A minibinder against a BspA family leucine-rich repeat surface protein

We begin with a 66-residue minibinder that lays its second and third helices across the loops of a bacterial BspA family leucine-rich repeat surface protein. All the structures and binding outcomes here are computational estimates, and none has been measured.

Here is the target: MYKMGTKKKVGFALLAIMVFNLSSSYADSQHKYFPKTREELKAFVQDESINLGEIDTSAITDMAKLFEGSTRQDFSGIESWDTCKVKYMDNIFYSAESFNQPLDKWNTSSVKYIQEMFYGAESFNQSLDSWNVKNVLDMRDIFGSSPLQNNPPKWYKE

And here is the starting design: MITLDEALATLAEIREARRRALAGAGGRLGREEAEAEFKRRRSRLWDEVREDGDDDDQERISARLR

Computed backbone of the complex, before any changes:
């Protein structure tokens, strides 16, 4: 064997190149789709061959009804969505019966509308206690027919 | 584009239609259908306001939809 063992294979130069390549490849493969409107974003999310983590949501202000009635089974990658400009999340997971991804890292500080957001999301059982809802104007019926109906986040009483 | 006045007029029409449907309902199922139709029309109105209204109009209409 050219290197006489695995020690040389994972040596300093090989490890540095591999780490750089993995970091560069990871950053490049994070986003493939760059929707600017709700309609463009909706078209991408309706294509179930697309992993949701491949979508750059940083330009999106409106996510209303995005997964309304969705039968999608794999929501992986949605946890990392950039939501800092999002104003509308009303009905986003309305009747999305299989949805159960953690959303605790979503930045909700710009969100104004969340009514019925998880209504009928029968599998959704993740903590939302970290959410900043200071700008929310409408939170009617967020958790109806969902696991959080009887154990809502601390902020829901507002 | 929908104006604040147009949205409020539509809301009044939706509420009047609901009132008439409830008054004519023959029982629980008829009342449930009237409520479902009201909620569908309210949701469509909100979609128009969300897509086309300015922020102040959206807030005023949202307060009345609640």
């Amino acid at each position: 064997m050219y290197k006489m063992g695995t020690k040389k294979k994972v040596g300093f130069a090989l490890l540095a190149i591999m780490v750089f390549n993995l970091s560069s490849s990871y950053a490049d493969s994070q986003h493939k789709y760059f929707p600017k409107t709700r309609e463009e974003l909706k078209a991408f999310v309706q294509d179930e061959s697309i992993n949701l983590g491949e979508i750059d949501t940083s330009a999106i202000t409106d996510m209303a009804k995005l997964f309304e009635g969705s039968t999608r089974q794999d929501f992986s990658g949605i946890e990392s969505w950039d939501t800092c400009k999002v104003k509308y999340m009303d009905n986003i997971f309305y009747s999305a019966e299989s949805f159960n991804q953690p959303l605790d890292k979503w930045n909700t500080s710009s969100v104004k509308y969340i009514q019925e957001m998880f209504y009928g999301a029968e599998s959704f059982n993740q903590s939302l206690d970290s959410w900043n809802v200071k700008n929310v104007l409408d939170m009617r019926d967020i958790f109806g027919s969902s696991p959080l109906q009887n154990n809502p986040p601390k902020w829901y009483k507002e | 584009m929908i104006t604040l006045d147009e949205a409020l007029a539509t809301l009044a029409e939706i509420r009047e239609a609901r009132r008439r449907a409830l008054a004519g309902a023959g029982g629980r199922l008829g009342r449930e259908e009237a409520e479902a139709e009201f909620k569908r029309r309210r949701s469509r109105l909100w979609d128009e306001v969300r897509e086309d209204g300015d922020d102040d109009d959206q807030e005023r209409i949202s307060a009345r939809l609640r």

On binder helix 2, Trp46 rests against the target's Tyr88 and Tyr113, Ser43 and Asp47 meet target Lys65, and Arg50 pairs with target Asp62. On helix 3, Asp55, Gln58 and Glu59 reach the target's Lys87, Tyr88 and Lys112, respectively, while the terminal Arg66 lies against its Asp138 and Arg140. Each trial changes the best binder so far, which we call the parent.

Trial 1. The predicted outcome of Trp46Lys is a large loss of binding to the target. The tryptophan, on helix 2, lies against target Tyr88 and Tyr113 and hydrogen-bonds to target Asp90. With lysine, the binder cannot be placed reliably, which suggests that a slim, charged chain is no substitute for a broad ring among these tyrosines.

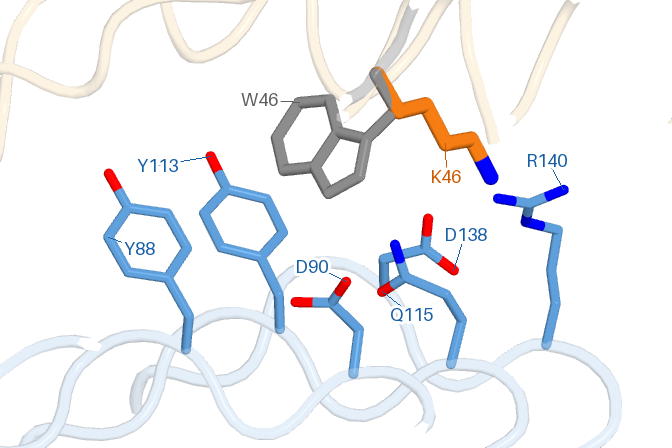
Trp46Lys laid onto the parent's pose, with the old side chain gray, the new one orange, and target Tyr88, Asp90 and Tyr113 among the residues in blue. Here and below, any dashes link polar atoms that lie close in one sampled model; the text counts only contacts that most of the models share.

Trial 2. The Lys39Arg variant's engagement with the target is predicted to intensify. Lysine at this helix 2 position has no lasting partner, whereas arginine hydrogen-bonds to target Tyr94 and Tyr119 and leans on target Glu116 and Tyr119. Its flat guanidinium group probably offers the reach and hydrogen-bond donors this patch needs. This variant becomes the parent.

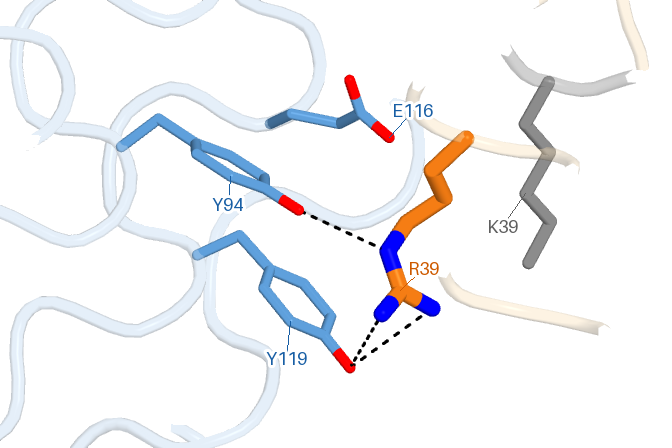
Lys39Arg beside target Tyr94, Glu116 and Tyr119.

Trial 3. Introducing Gln58Leu and Ser62Leu is expected to lower binding sharply. On helix 3, Gln58 hydrogen-bonds to and rests on target Tyr88, while Ser62 hydrogen-bonds to target Asp138. Leucine side chains cannot make these bonds, and no dependable pose emerges, though we cannot divide the loss between the substitutions.

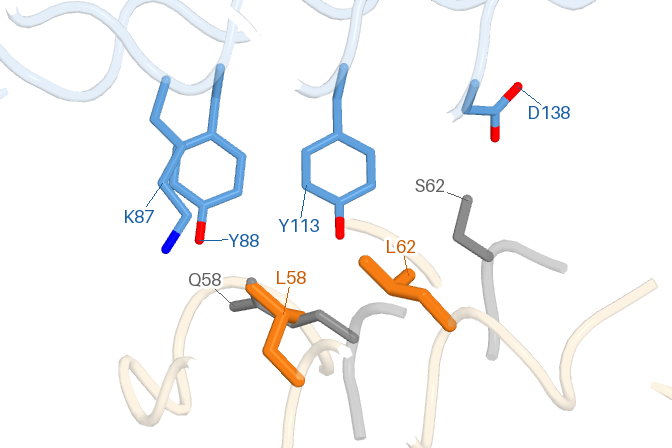
Gln58Leu and Ser62Leu laid onto the parent's pose, near target Tyr88, Tyr113 and Asp138.

Trial 4. The computed outcome of Ser43Phe is a large loss of binding. This helix 2 serine hydrogen-bonds to target Lys65; phenylalanine touches target Asn91 instead, and binder Arg50 stops packing against target Asp62. The ring seems both to cost a polar contact and to disturb how the helix sits.

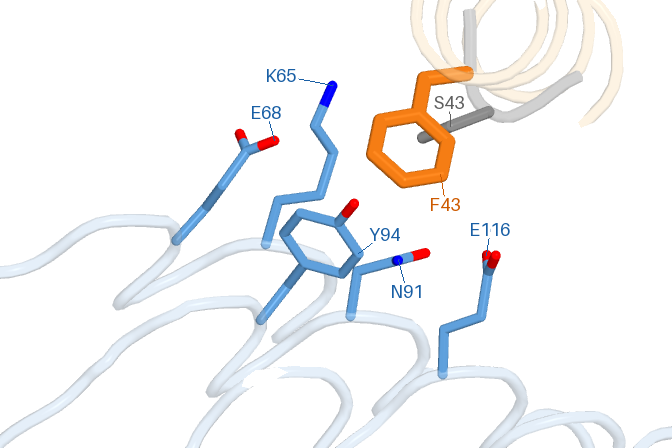
Ser43Phe with target Lys65, Asn91 and Tyr94.

Trial 5. The Ser62Asp variant's predicted engagement fades badly. The parent's serine, on helix 3, hydrogen-bonds to target Asp138, but with aspartate no clear binding arrangement is found. Putting a larger, negatively charged group next to that carboxylate plausibly brings both crowding and repulsion.

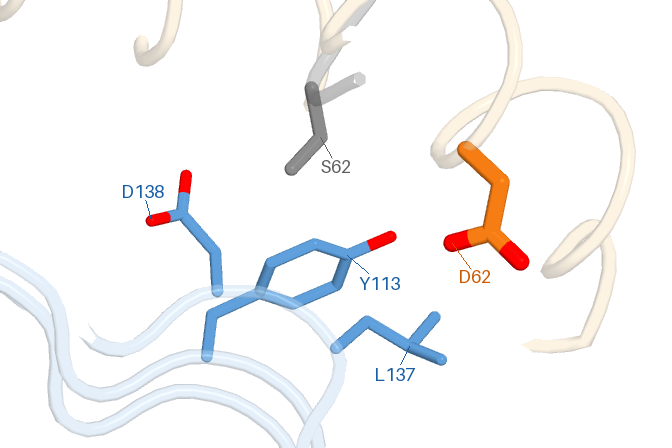
Ser62Asp laid onto the parent's pose, near target Tyr113, Leu137 and Asp138.

Trial 6. Introducing Leu65Met is predicted to raise binding to the target. Near the end of helix 3, the leucine makes a backbone hydrogen bond to target Arg140, while methionine only grazes that residue. These contacts do not explain the gain. We carry Met65 forward.

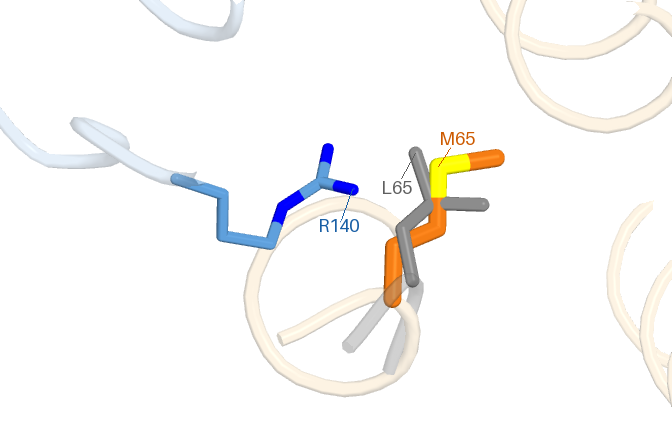
Leu65Met beside target Arg140.

Trial 7. The modelled outcome of Gly26Arg is no real change in binding. This position lies in a binder loop, where neither glycine nor arginine keeps in touch with the target, so the added charge apparently has nothing to act on. The parent keeps its glycine.

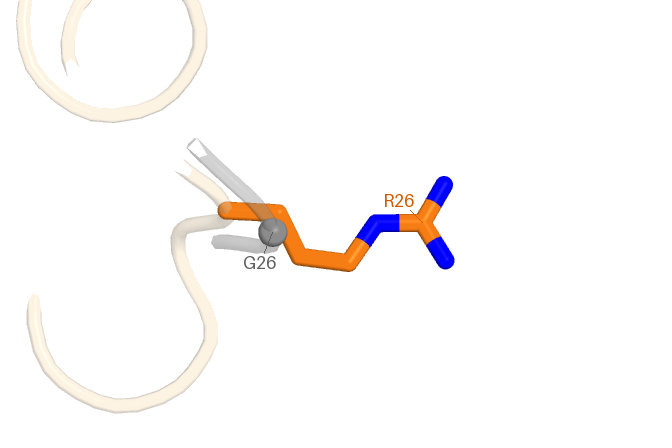
Gly26Arg, with no target residue close enough to be drawn.

Trial 8. The Arg50Lys variant's engagement is expected to fall steeply. From helix 2, arginine lies across target Asp62, Ala64 and Tyr88 and forms a salt bridge with that aspartate, despite the nearby positive charge of target Arg38. Lysine bridges to target Asp62 and Asp90 but packs only against Tyr88. Charge alone therefore seems insufficient, and arginine's broad shape probably matters.

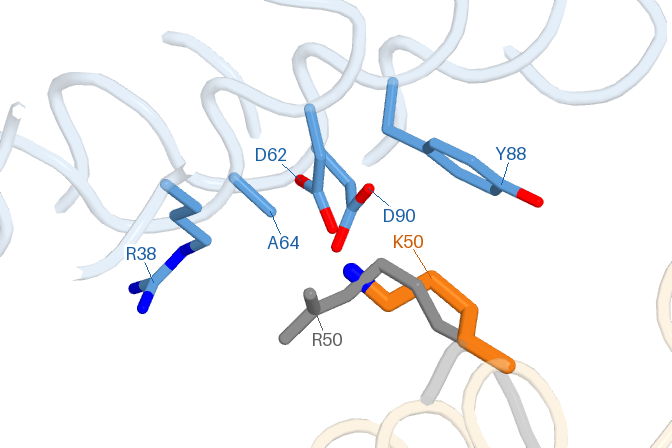
Arg50Lys among target Arg38, Asp62, Ala64, Tyr88 and Asp90.

Trial 9. Introducing Asp52Thr and Arg64Ala raises predicted binding. The positions lie on helices 2 and 3, respectively, and neither holds a steady contact with the target before or after. The contacts offer no explanation, and we cannot credit either substitution alone. Both pass into the parent.

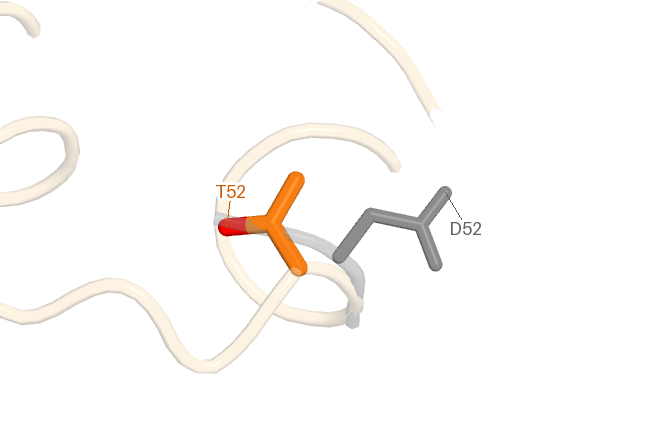
Asp52Thr, with no target residue near enough to show.

Trial 10. The predicted outcome of Arg42Met with Arg66Gln is a gain in binding. In this parent, Arg42 on helix 2 forms salt bridges with target Glu116 and Asp141, but also presses against the like-charged target Arg140, which methionine merely brushes. At the binder's tail, Gln66 keeps the arginine's hydrogen bond to the backbone of target Leu137 and its packing against target Asp138 and Arg140. Less positive charge around Arg140 may explain the joint gain, and we keep both substitutions.

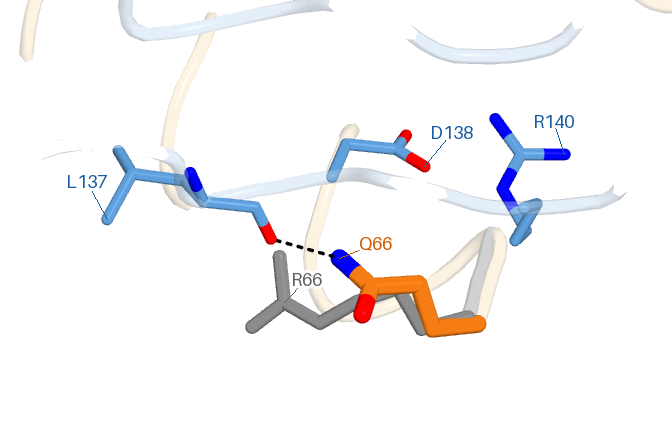
Arg66Gln with target Leu137, Asp138 and Arg140.

Trial 11. With Arg39Met and Gln66Arg, the variant's engagement is predicted to fade. Methionine on helix 2 still lies against target Glu116 and Tyr119, but gives up the hydrogen bonds to target Tyr94 and Tyr119. The terminal arginine makes the same contacts as glutamine while returning positive charge beside target Arg140. Either change could contribute.

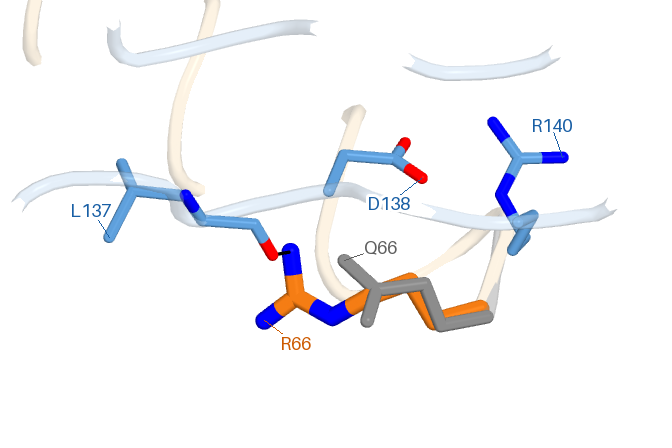
Gln66Arg with target Leu137, Asp138 and Arg140.

Trial 12. Introducing Asp55Glu is expected to leave binding essentially intact. The longer acid on helix 3 keeps the salt bridge to target Lys87 and also reaches target Lys112. That brings no evident benefit, perhaps because pinning down flexible, well-hydrated side chains has its own cost. We stay with Asp55.

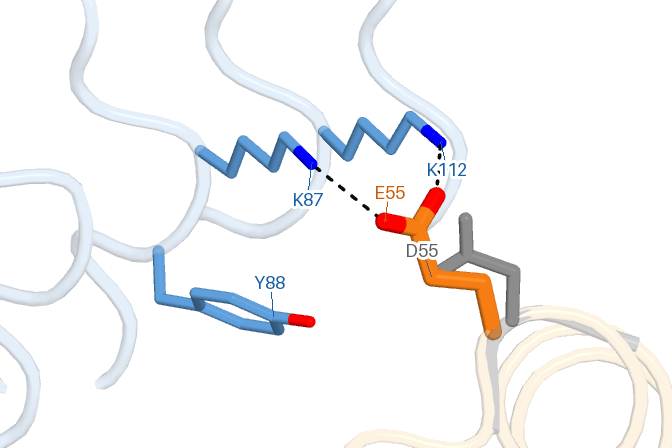
Asp55Glu near target Lys87, Tyr88 and Lys112.

Trial 13. The computed outcome of Glu59Pro is a loss of binding. Proline still touches target Leu137 but cannot keep the glutamate's salt bridge to target Lys112. Binder Asp55 also loses its bridge to target Lys87, although binder Met65 gains a backbone hydrogen bond to target Arg140. Lacking a backbone NH, proline may well distort helix 3.

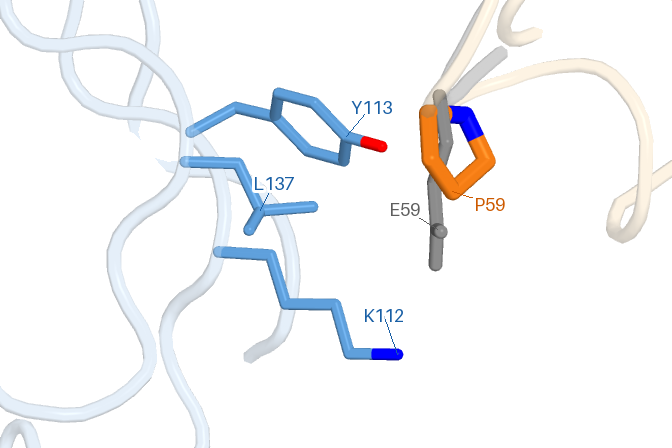
Glu59Pro near target Lys112, Tyr113 and Leu137.

Trial 14. The Arg39Lys variant's modelled engagement weakens. This time lysine finds a salt bridge with target Glu116, but it lacks arginine's hydrogen bonds to target Tyr94 and Tyr119, and further along helix 2, Trp46 comes away from target Tyr88. As in trial 2, reaching the tyrosines appears to be arginine's advantage.

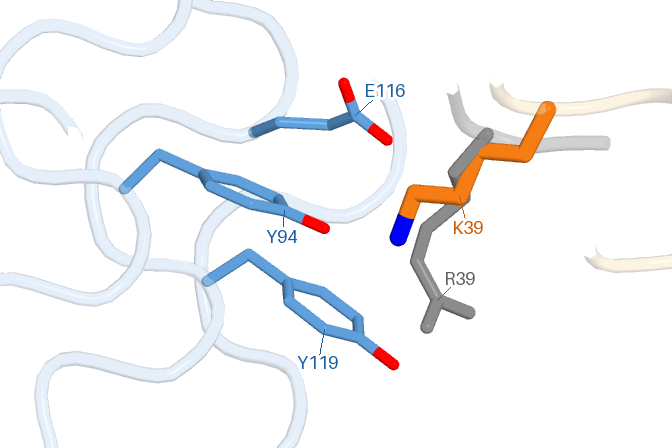
Arg39Lys beside target Tyr94, Glu116 and Tyr119.

Trial 15. Introducing Ser62Phe is predicted to lower binding greatly. Helix 3 trades its serine hydrogen bond to target Asp138 for a ring lying against target Tyr113, Gln115, Leu137 and Asp138. Meanwhile, binder Arg39 loses its hold on target Glu116 and Tyr119, and binder Glu51 approaches the like-charged target Glu39. The extra bulk probably shifts the whole binder.

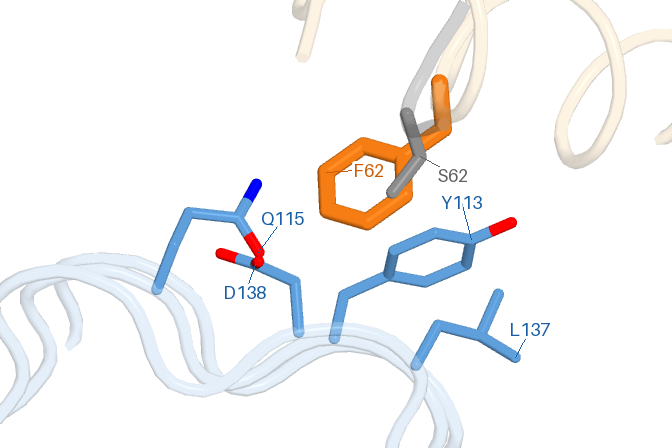
Ser62Phe among target Tyr113, Gln115, Leu137 and Asp138.

Trial 16. The predicted outcome of Gln58Leu with Ser62Leu, now on the current parent, is again a large loss of binding. Here we have a pose, with Leu58 against target Tyr88 and Tyr113 and Leu62 against target Leu137 and Asp138, but the original hydrogen bonds are gone. Binder Trp46 also loses target Tyr88 and Asp90, and binder Gln66 loses its bond to the target's backbone. A new hydrogen bond from binder Asp55 to target Tyr88 apparently cannot compensate.

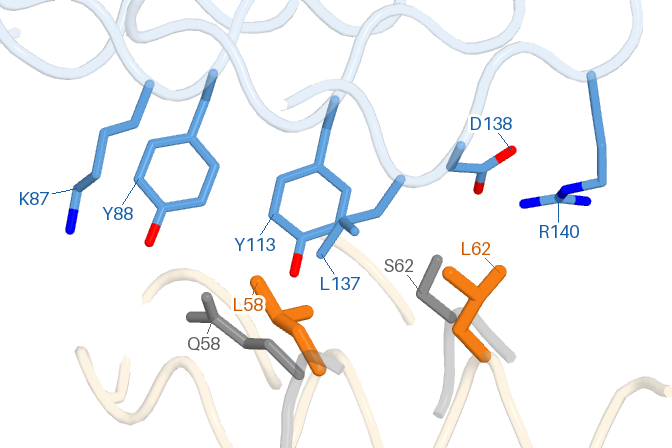
Gln58Leu and Ser62Leu with target Tyr88, Tyr113, Leu137 and Asp138.

Trial 17. With Asp47Tyr and Gln58Ile, the variant's engagement is expected to fade. On helix 2, tyrosine gives up the salt bridge to target Lys65, though it lies against the target's Ala64, Lys65 and Asp90 and hydrogen-bonds to its Asp90 and Asn91. On helix 3, isoleucine leaves target Tyr88 for Tyr113. Binder Ser43 loses its bond to Lys65, and binder Arg50 trades packing on target Asp62 for a bridge to Asp90. The new contacts seem worth less than the old, but neither substitution is tested alone.

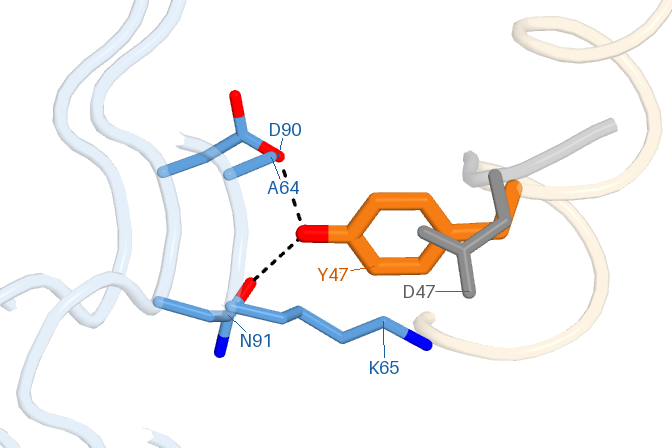
Asp47Tyr with target Ala64, Lys65, Asp90 and Asn91.

Trial 18. Introducing Arg39Met and Arg50Tyr lowers computed binding severely. In the parent, these helix 2 arginines supply the hydrogen bonds to target Tyr94 and Tyr119 and the salt bridge to target Asp62. The variant has no trustworthy pose, so we can only infer that removing these interactions together leaves the helix poorly anchored.

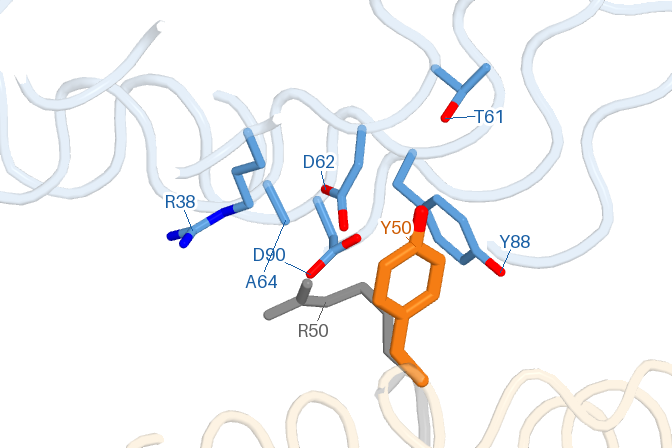
Arg50Tyr laid onto the parent's pose, near target Arg38, Asp62, Ala64 and Tyr88.

The best design overall is the one from trial 10, which is predicted to bind far better than the start. It carries Lys39Arg, Arg42Met, Asp52Thr, Arg64Ala, Leu65Met and Arg66Gln, and its interface is modelled with confidence.

Here is its sequence: MITLDEALATLAEIREARRRALAGAGGRLGREEAEAEFRRRMSRLWDEVRETGDDDDQERISAAMQ

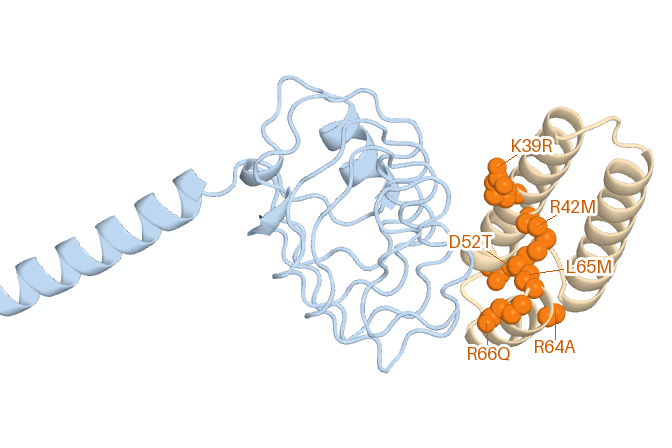
The whole final complex, with the target pale blue, the binder pale orange and the side chains that differ from the start as orange spheres.

So what does this target want from a binder? On helix 2, the predictions favor arginine at 39 for target Tyr94 and Tyr119, tryptophan at 46 for target Tyr88, Tyr113 and Asp90, and arginine at 50 for target Asp62. Between them, a small hydroxyl at 43 and probably an acid at 47 suit target Lys65.

On helix 3, they favor either acid at 55 for target Lys87, glutamate at 59 for target Lys112, and a small, neutral hydrogen-bond donor at 62 for target Asp138. Glutamine at 58 appears to suit target Tyr88, although it is only ever changed alongside another position. Around target Arg140, the preferred combination is uncharged, with methionines at 42 and 65 and glutamine at 66.

The predictions argue against lysine in place of the anchoring arginines or tryptophan, a bulky ring at 43, bulk or negative charge at 62, and proline at 59. They also warn against trading well-placed hydrogen bonds for hydrophobic bulk, since a larger side chain can touch more of this target while loosening contacts elsewhere.